# Reading the Interface of a Two-Helix Binder on a Gcp-like Domain

The target is a Gcp-like domain-containing protein from Mollicutes.

Target sequence: MNLFIDTTNWKLIYLLEKDNQIIDSLIILNNKKLSDIAILKLEEFLKNNNLTLNDLKAFYLTIGPGSYTGVRVGLTIVKTLKVLNNNFDVFIINSLLYQAGSNKIISCIDARSNKYYVSVYNNAKQLLDISLIDQDQINNLINQYQDYKLVNDYQFDYLKHYLDLKKHFIKIDDDNKLNPLYIKSFI

Starting binder, 63 residues: DEELERKIARALRKIHLEIMKEFKKVDGFESEKEVEKRLLKELKKDLDKIFEEHEKKERRKRQ

Here is the predicted structure of the unmutated complex.
Amino acid sequence: MNLFIDTTNWKLIYLLEKDNQIIDSLIILNNKKLSDIAILKLEEFLKNNNLTLNDLKAFYLTIGPGSYTGVRVGLTIVKTLKVLNNNFDVFIINSLLYQAGSNKIISCIDARSNKYYVSVYNNAKQLLDISLIDQDQINNLINQYQDYKLVNDYQFDYLKHYLDLKKHFIKIDDDNKLNPLYIKSFI
Amino acid sequence: DEELERKIARALRKIHLEIMKEFKKVDGFESEKEVEKRLLKELKKDLDKIFEEHEKKERRKRQ
């Protein structure tokens, strides 16, 4: 059994998966209290599926960009579970790629203050380093990538994108490397 | 053991919530790492105690 966790963008997403099939999902939209409920909801989700932590062989996790608190909720869940039991693998992906799926996408996540975290993807291949840009710079990307769809609302098929991208997650063997995504600012 | 599972779940939730609360009080990645290190060490201590108490219970049942 594998568990996917995304808490990065004001949503709680748990996907239970085995052999590339979604067994169950829990999706809670637009919740600002994710830190209060996330581990309780995980306990309920596993219990409803007659599972314990020992039944999970791998965690698949998004590491941002997203809300400051939201990115850290998912990371902290995995880190606390590693203290209890370290018999599972950890795989990570960024939230911009998760939003893009396997499509041709200009992927944007609101960074507040009229700024966006942005990258460009074609079939999970990153074409542009992830960066923080001003809203008016997005038009330049649209002009440069004319056959790409702009997505900026974190609304997509959460189950399909996970399954399509599963092979593109990166395994983390060193706990010191399990960190929020660092985004370099060119100021 | 349902009692054991409840104690483990409570310890995990307590520490997770405390880490998230402490993140709001500190500034910067390195300070967050210090919070995590301290509180995850506390979690380990709490879990060791829970398992030790459970082991003593199971030995008494076998005697």

All structures and binding outcomes described here are computed predictions, not measurements.

## Helix 1 beside Thr80 and Arg72

The first variant carries I15F, a mutation in the middle of the binder's helix 1. Engagement of the target by the I15F variant is predicted to wane sharply. In the starting design, Ile15 only grazes the target's Thr80; Phe15 lies firmly against it. Nearby, the binder's Arg13 gains a salt bridge with the target's Glu43, while the binder's His16 loses Ile77 and Leu40 loses Thr80. More contact at position 15 therefore does not mean a better design. One possible reason is that the larger aromatic ring costs more in fit than it returns in contact. The starting design remains the best design so far.

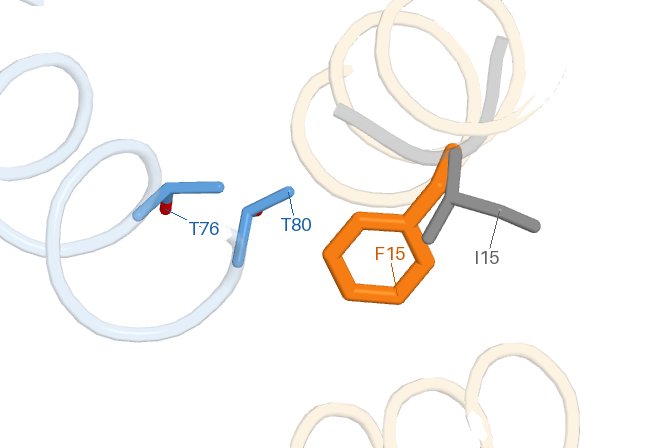
Close-up of I15F, with the old side chain gray, the new one orange, and the target's Thr76 and Thr80 blue. In every panel, a dashed line is a polar contact in that particular model; the text follows the consensus of the predictions, so the two can differ.

The next variant carries F23W, further along helix 1. With F23W, the binder is predicted to bind the target less avidly. Phe23 rests against the target's Arg72. Trp23 keeps that contact, adds the target's Thr76, and makes a hydrogen bond to Tyr68 through its own backbone. Around it, though, the binder's His16 loses Ser35 and Ile77, and the binder's Glu32 no longer lies against Arg72. Trp is bulkier than Phe, and its extra size may disturb these neighbors. Phe23 stays in the best design so far.

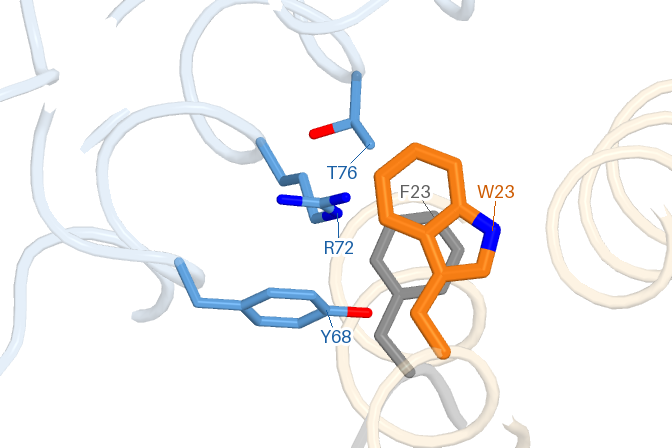
Close-up of F23W, with the target's Tyr68, Arg72 and Thr76.

## Where both helices meet Thr80, Val83 and Arg72

Now the mutation moves to the binder's helix 2: L43V. The predicted outcome of L43V for engagement of the target is a loss. Leu43 touches both Thr80 and Val83 on the target; Val43 reaches only Val83. The binder's Phe29 and Glu32 pick up contacts with the target's Pro180 and Tyr68, while His16 loses Ser35. Val is as apolar as Leu but smaller, so the likely cost is lost contact surface. The mutation is not carried forward.

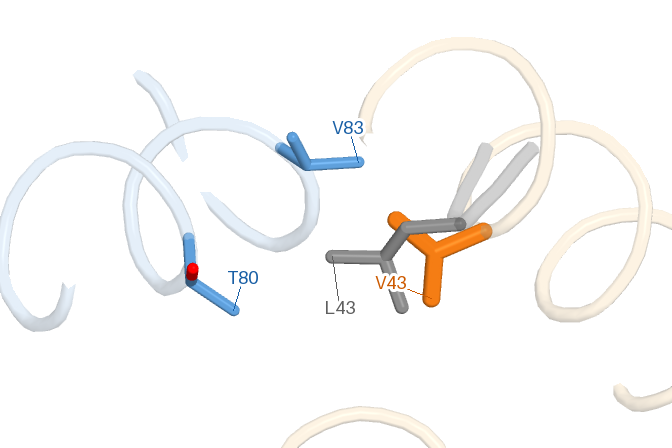
Close-up of L43V, with the target's Thr80 and Val83.

Back on helix 1, the next variant carries M20S. Engagement of the target by the M20S variant is predicted to wane sharply. Met20 spans four target residues: Ser35, Thr69, Arg72 and Val73. Ser20 is left with a faint touch on Ser35. Two polar contacts appear elsewhere, a salt bridge from the binder's Arg13 to Glu43 and a hydrogen bond from His16 to the backbone of Ser35, but they do not make up the difference. Ser is small and polar, and probably cannot replace the broad apolar contact of Met. Met20 stays.

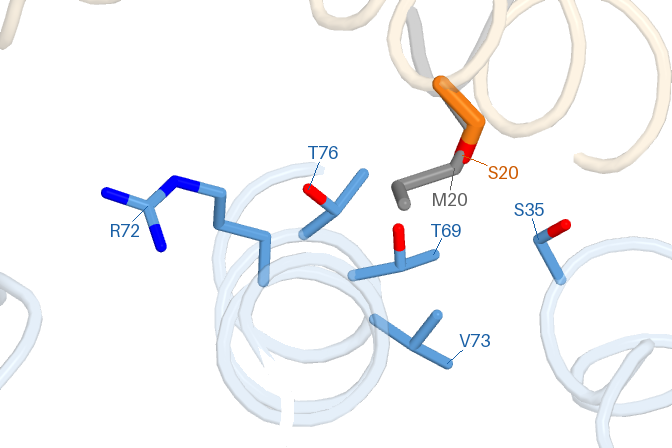
Close-up of M20S, with the target's Ser35, Thr69, Arg72, Val73 and Thr76.

The next variant carries K44Y, beside Leu43 on helix 2. With K44Y, the binder is predicted to bind the target about as well as before. Lys44 lies against the target's Val83, and so does Tyr44. The binder's Arg13 gains a salt bridge with Glu43 and Glu32 gains contact with Tyr68, while His16 loses Ser35. Both a long charged chain and an aromatic ring can cover Val83, which may be why the swap matters little. With no gain to show, it is set aside.

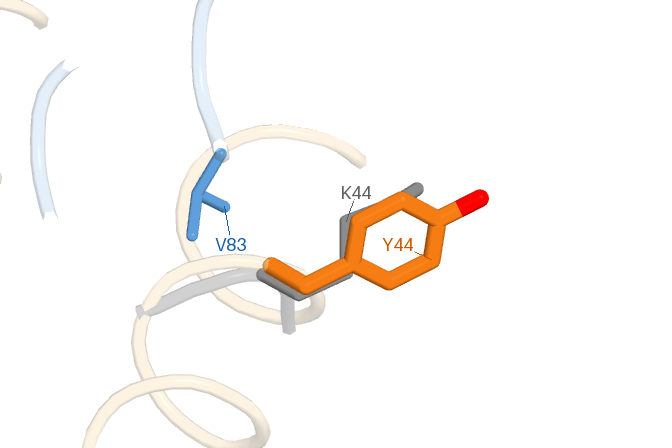
Close-up of K44Y, with the target's Val83.

## Charged side chains near Ile39 and Lys79

The variant here carries R13K, on helix 1. The predicted outcome of R13K for engagement of the target is essentially no change. Arg13 brushes Ile39 and Leu40 on the target; Lys13 settles against Ile39 alone. The binder's His16 gains a hydrogen bond to the backbone of Ser35 and contact with Val73, but loses its packing against the Ser35 side of the interface. Lys keeps the positive charge and much of the length of Arg, which fits the small effect. Arg13 remains in the best design so far.

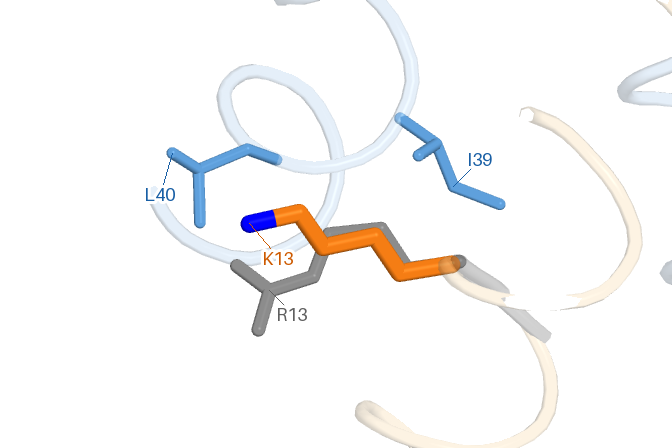
Close-up of R13K, with the target's Ile39 and Leu40.

On helix 2, the next variant carries E36D. Engagement of the target by the E36D variant is predicted to wane sharply. Glu36 lies along the target's Lys79 and forms a salt bridge with it. For the Asp36 variant, the prediction does not settle on a reliable placement of the binder, so there are no new contacts to compare. Asp has the same charge as Glu but a shorter side chain, so reach may be the problem; without a dependable structure, that stays a guess. Glu36 is kept.

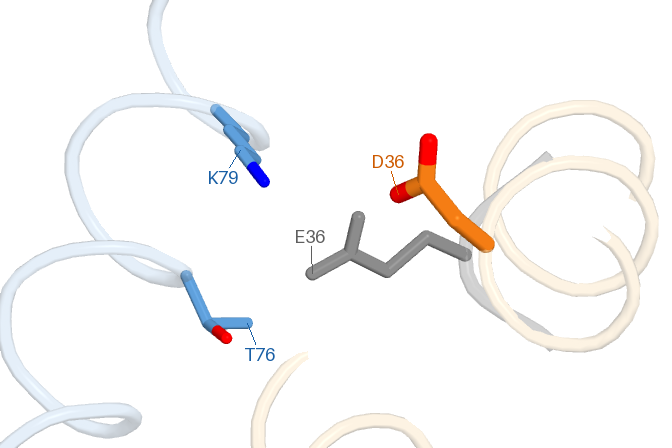
Close-up of E36D, the variant laid onto the earlier design's pose, with the target's Thr76 and Lys79.

## Arg72 again, and the first turns of helix 1

Position 23 returns with a different aromatic residue, F23Y. With F23Y, the binder is predicted to bind the target more avidly. Tyr23 rests against the target's Arg72, just as Phe23 did. The changes lie around it: the binder's Arg13 forms a salt bridge with Glu43, His16 touches Val73 but loses Ser35, and Glu32 gains Tyr68. Tyr adds a polar hydroxyl to a ring of nearly the same size, which may suit a site beside a charged Arg better than the bulkier Trp does. F23Y is carried forward.

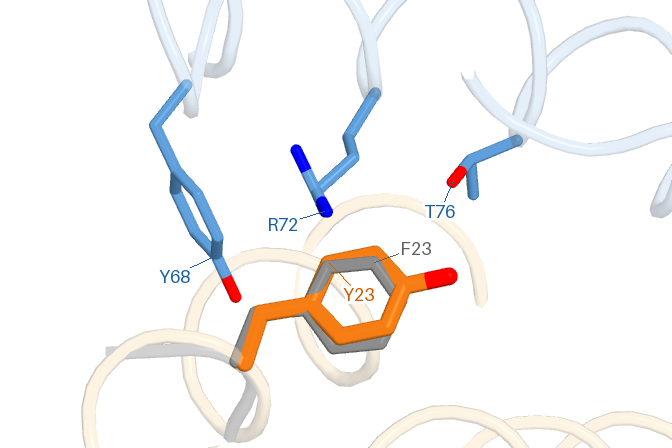
Close-up of F23Y, with the target's Tyr68, Arg72 and Thr76.

Onto that design comes E5Q, near the start of helix 1. The predicted outcome of E5Q for engagement of the target is an improvement. Glu5 has only a marginal touch on the target's Thr52, and Gln5 shows no lasting contact at all. The mutation removes a negative charge while keeping the side chain about the same size, but the contacts do not explain the gain. E5Q joins F23Y in the best design so far.

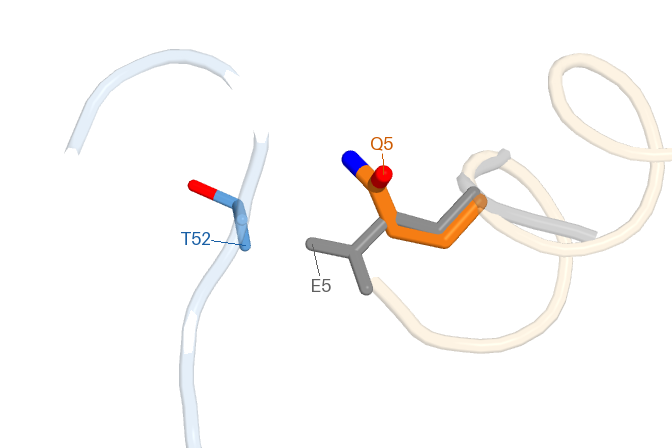
Close-up of E5Q, with the target's Thr52.

The next variant carries R13N, a second test of position 13. Engagement of the target by the R13N variant is predicted to persist about unchanged. Arg13 now lies against Ile39 and Leu40 and holds a salt bridge with the target's Glu43. Asn13 keeps both contacts but, being uncharged, gives up the salt bridge. Elsewhere, the binder's Glu2 gains a salt bridge with Lys47, and Leu17 loses Asp36. The bridge to Glu43 seems dispensable, perhaps because the contact with Ile39 and Leu40 survives. Arg13 stays.

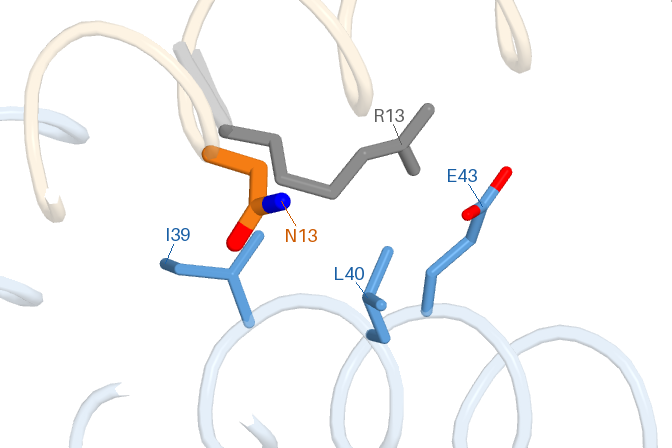
Close-up of R13N, with the target's Ile39, Leu40 and Glu43.

## Helix 2, from Arg72 to Leu84

Two mutations come together in the next variant, L40V+L47Y, both on helix 2. With L40V+L47Y, the binder is predicted to bind the target far less avidly. Leu40 touches the target's Lys79, Thr80 and Val83; Val40 keeps only Val83. Leu47 touches Val83 and Leu84; Tyr47 keeps only Leu84. The binder's Ile8, Leu17 and Phe29 also lose contacts, with Leu84, Asp36 and Asn179 respectively. Against this, Glu2 bridges to Lys47, Leu12 reaches Leu81, and Arg13 makes a hydrogen bond to the backbone of Asp36. Reduced apolar contact along helix 2 may contribute, but the share of each mutation cannot be separated. Neither is kept.

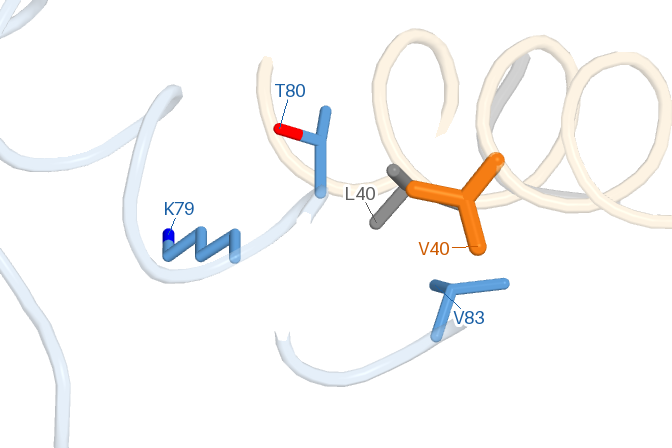
Close-up of L40V, with the target's Lys79, Thr80 and Val83.

The next variant carries E32L, also on helix 2. The predicted outcome of E32L for engagement of the target is a large loss. Glu32 makes a hydrogen bond to the target's Tyr68, lies against it, and forms a salt bridge with Arg72. Leu32 merely skims Tyr68. The binder's Phe29 and Lys33 also lose their contacts with Asn179. Leu has neither the charge nor the polarity to replace what Glu offers, and this probably accounts for much of the loss. Glu32 stays.

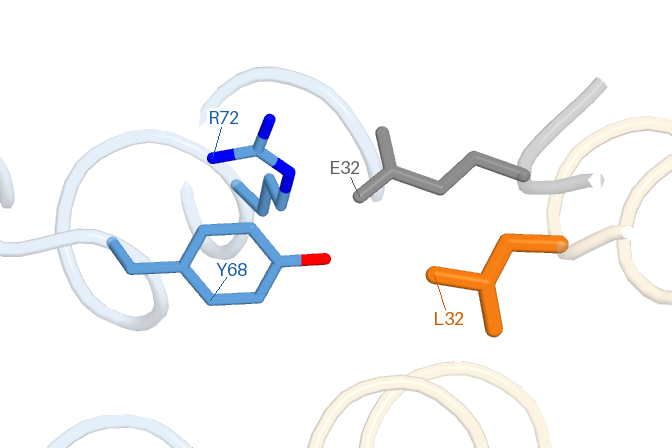
Close-up of E32L, with the target's Tyr68 and Arg72.

Further along helix 2, the variant carries F51Y. Engagement of the target by the F51Y variant is predicted to persist about unchanged. Phe51 rests against the target's Leu84, and Tyr51 does the same, with no other contact changes. The shared aromatic ring is a plausible reason for the similar result. Phe51 is retained.

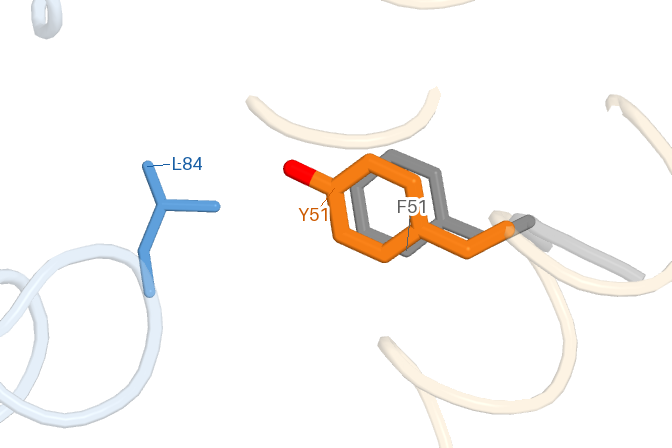
Close-up of F51Y, with the target's Leu84.

The next variant carries K33M, one position along from Glu32. With K33M, the binder is predicted to bind the target less avidly. Lys33 has a mixed setting: it forms a hydrogen bond with the target's Asn179, yet sits near Lys79, which carries the same charge. Met33 removes the repulsion but makes no lasting contact with the target. The lost hydrogen bond may outweigh the relief from repulsion. Lys33 stays in the best design so far.

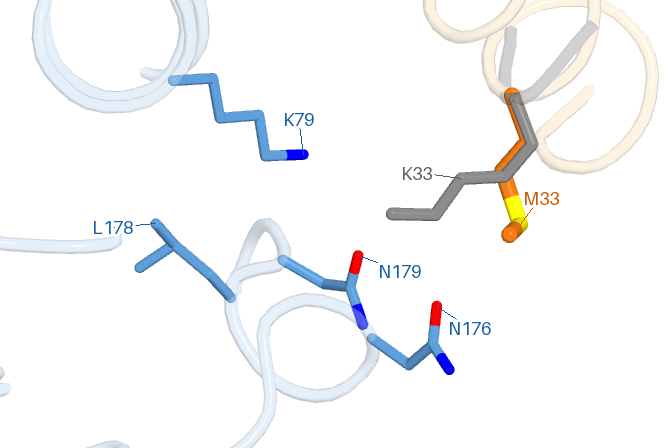
Close-up of K33M, with the target's Lys79, Asn176, Leu178 and Asn179.

## Helix 1 between Leu42 and Thr80

Another pair follows, A9F+H16F, both on helix 1. The predicted outcome of A9F+H16F for engagement of the target is an improvement. Ala9 barely meets the target's Glu43, whereas Phe9 lies against Leu42, Glu43 and Leu53. His16 already contacts Ile39, Val73, Thr76 and Ile77; Phe16 keeps all four and adds Ser35. The binder's Arg13 gains a hydrogen bond to the backbone of Asp36, while Leu17 loses Asp36 and Met20 loses Ser35. Larger apolar contact is a reasonable explanation for the pair, though nothing here shows which mutation matters more. Both are carried forward, alongside F23Y and E5Q.

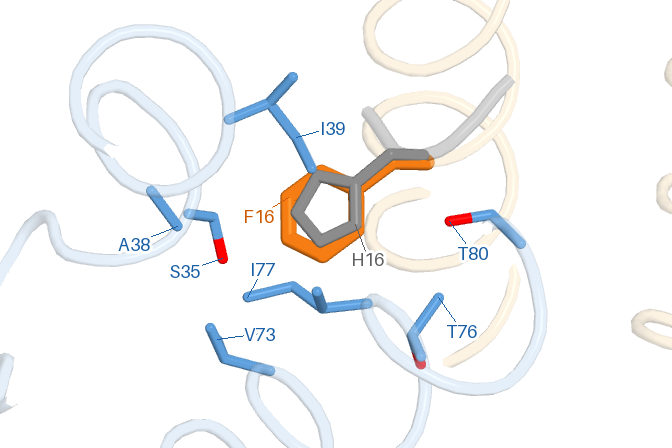
Close-up of H16F, with the target's Ser35, Ala38, Ile39, Val73, Thr76, Ile77 and Thr80.

The next variant carries I19F, on the same helix. Engagement of the target by the I19F variant is predicted to wane. Ile19 touches the target's Thr76; Phe19 touches Thr76 and Thr80. The binder's Phe16 also gains Ala38, and Met20 gains Ser35. Every listed change is a gain, so the contacts do not explain the loss. The bulk of the new ring may carry a cost that they do not reveal. Ile19 stays.

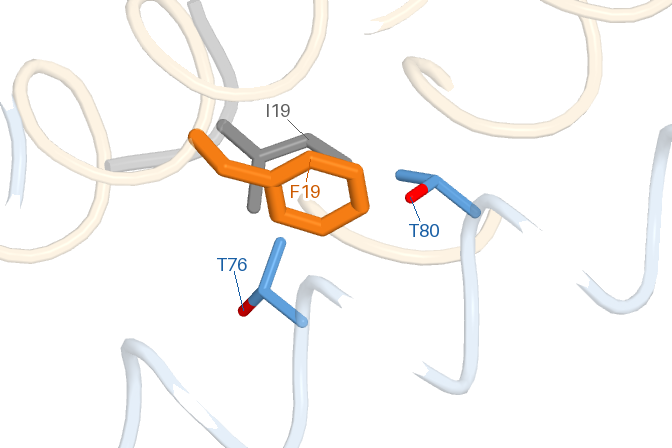
Close-up of I19F, with the target's Thr76 and Thr80.

## Positions 9, 47 and 43 across the two helices

The next variant pairs F9Y on helix 1 with L47G on helix 2. With F9Y+L47G, the binder is predicted to bind the target about as well as before. Tyr9 keeps Glu43 and Leu53 but loses Leu42. Leu47 covers Val83 and Leu84, while Gly47, with no side chain beyond a hydrogen, leaves only a slight touch on Leu84. The binder's Ile8 and Phe51 lose Leu84 as well, but Leu12 gains Ile39 and Leu81, and Met20 gains Ser35. These shifts may offset one another, and the pair cannot show what either mutation does alone. Phe9 and Leu47 are kept.

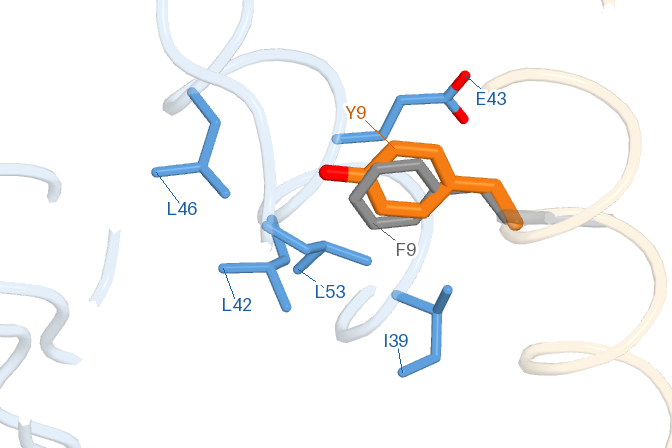
Close-up of F9Y, with the target's Ile39, Leu42, Glu43, Leu46 and Leu53.

Position 43 is tested again, this time with L43H. The predicted outcome of L43H for engagement of the target is a large loss. Leu43 lies against the target's Thr80 and Val83, and His43 holds no lasting contact with either. The binder's Leu40 also loses Thr80. New contacts arise elsewhere: Ile15 meets Thr80, Tyr23 forms a hydrogen bond with Thr76, and Glu32 lies against Arg72. They do not compensate. His is more polar than Leu and probably a poor match for this largely apolar contact. Leu43 stays.

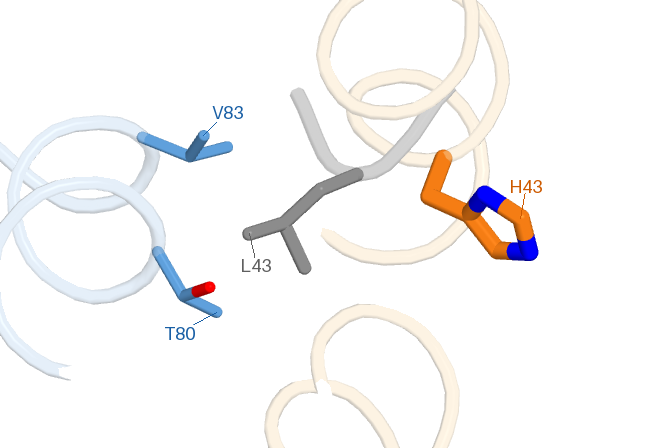
Close-up of L43H, with the target's Thr80 and Val83.

## The complete interface

The overall best design carries E5Q+A9F+H16F+F23Y and is predicted to bind far better than the starting design.

Best design sequence: DEELQRKIFRALRKIFLEIMKEYKKVDGFESEKEVEKRLLKELKKDLDKIFEEHEKKERRKRQ

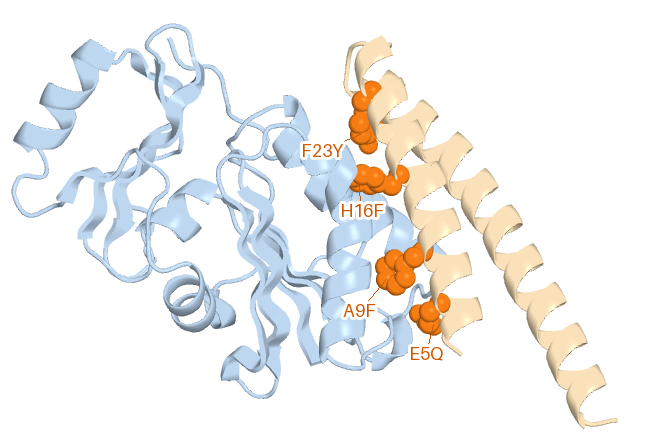
The whole final complex, with the target pale blue, the binder pale orange, and the side chains that differ from the start as orange spheres.

## What this target wants from a binder

On helix 2, the predictions favor an apolar side chain of Leu's size at position 43, facing the target's Thr80 and Val83: Val costs binding and His costs more. Positions 40 and 47 extend this contact, but they were changed only in pairs. Losing Leu at both is predicted to be costly, yet Gly47 is tolerated alongside Tyr9, so the need for Leu47 is unsettled.

The same helix needs well-placed charge. The predictions favor Glu32 for the target's Tyr68 and Arg72, Glu36 for Lys79, and Lys33 for Asn179. Avoid apolar replacements at 32 and 33, and do not assume that Asp can stand in for Glu at 36.

On helix 1, the predictions favor a long apolar side chain at position 20, where Met covers much more of the target than Ser. Position 23, beside Arg72, favors Tyr over Phe, and Phe over Trp. Phe at positions 9 and 16 is favored as a pair, with the individual contributions unknown. At 15 and 19, Ile is favored over Phe even though Phe makes more contact, a warning against filling every gap with a larger ring.

Other positions are more forgiving. Position 13 accepts Arg, Lys or Asn, position 44 accepts Lys or Tyr, and position 51 accepts Phe or Tyr, all with little predicted change. Gln is favored over Glu at position 5, for reasons the contacts leave open.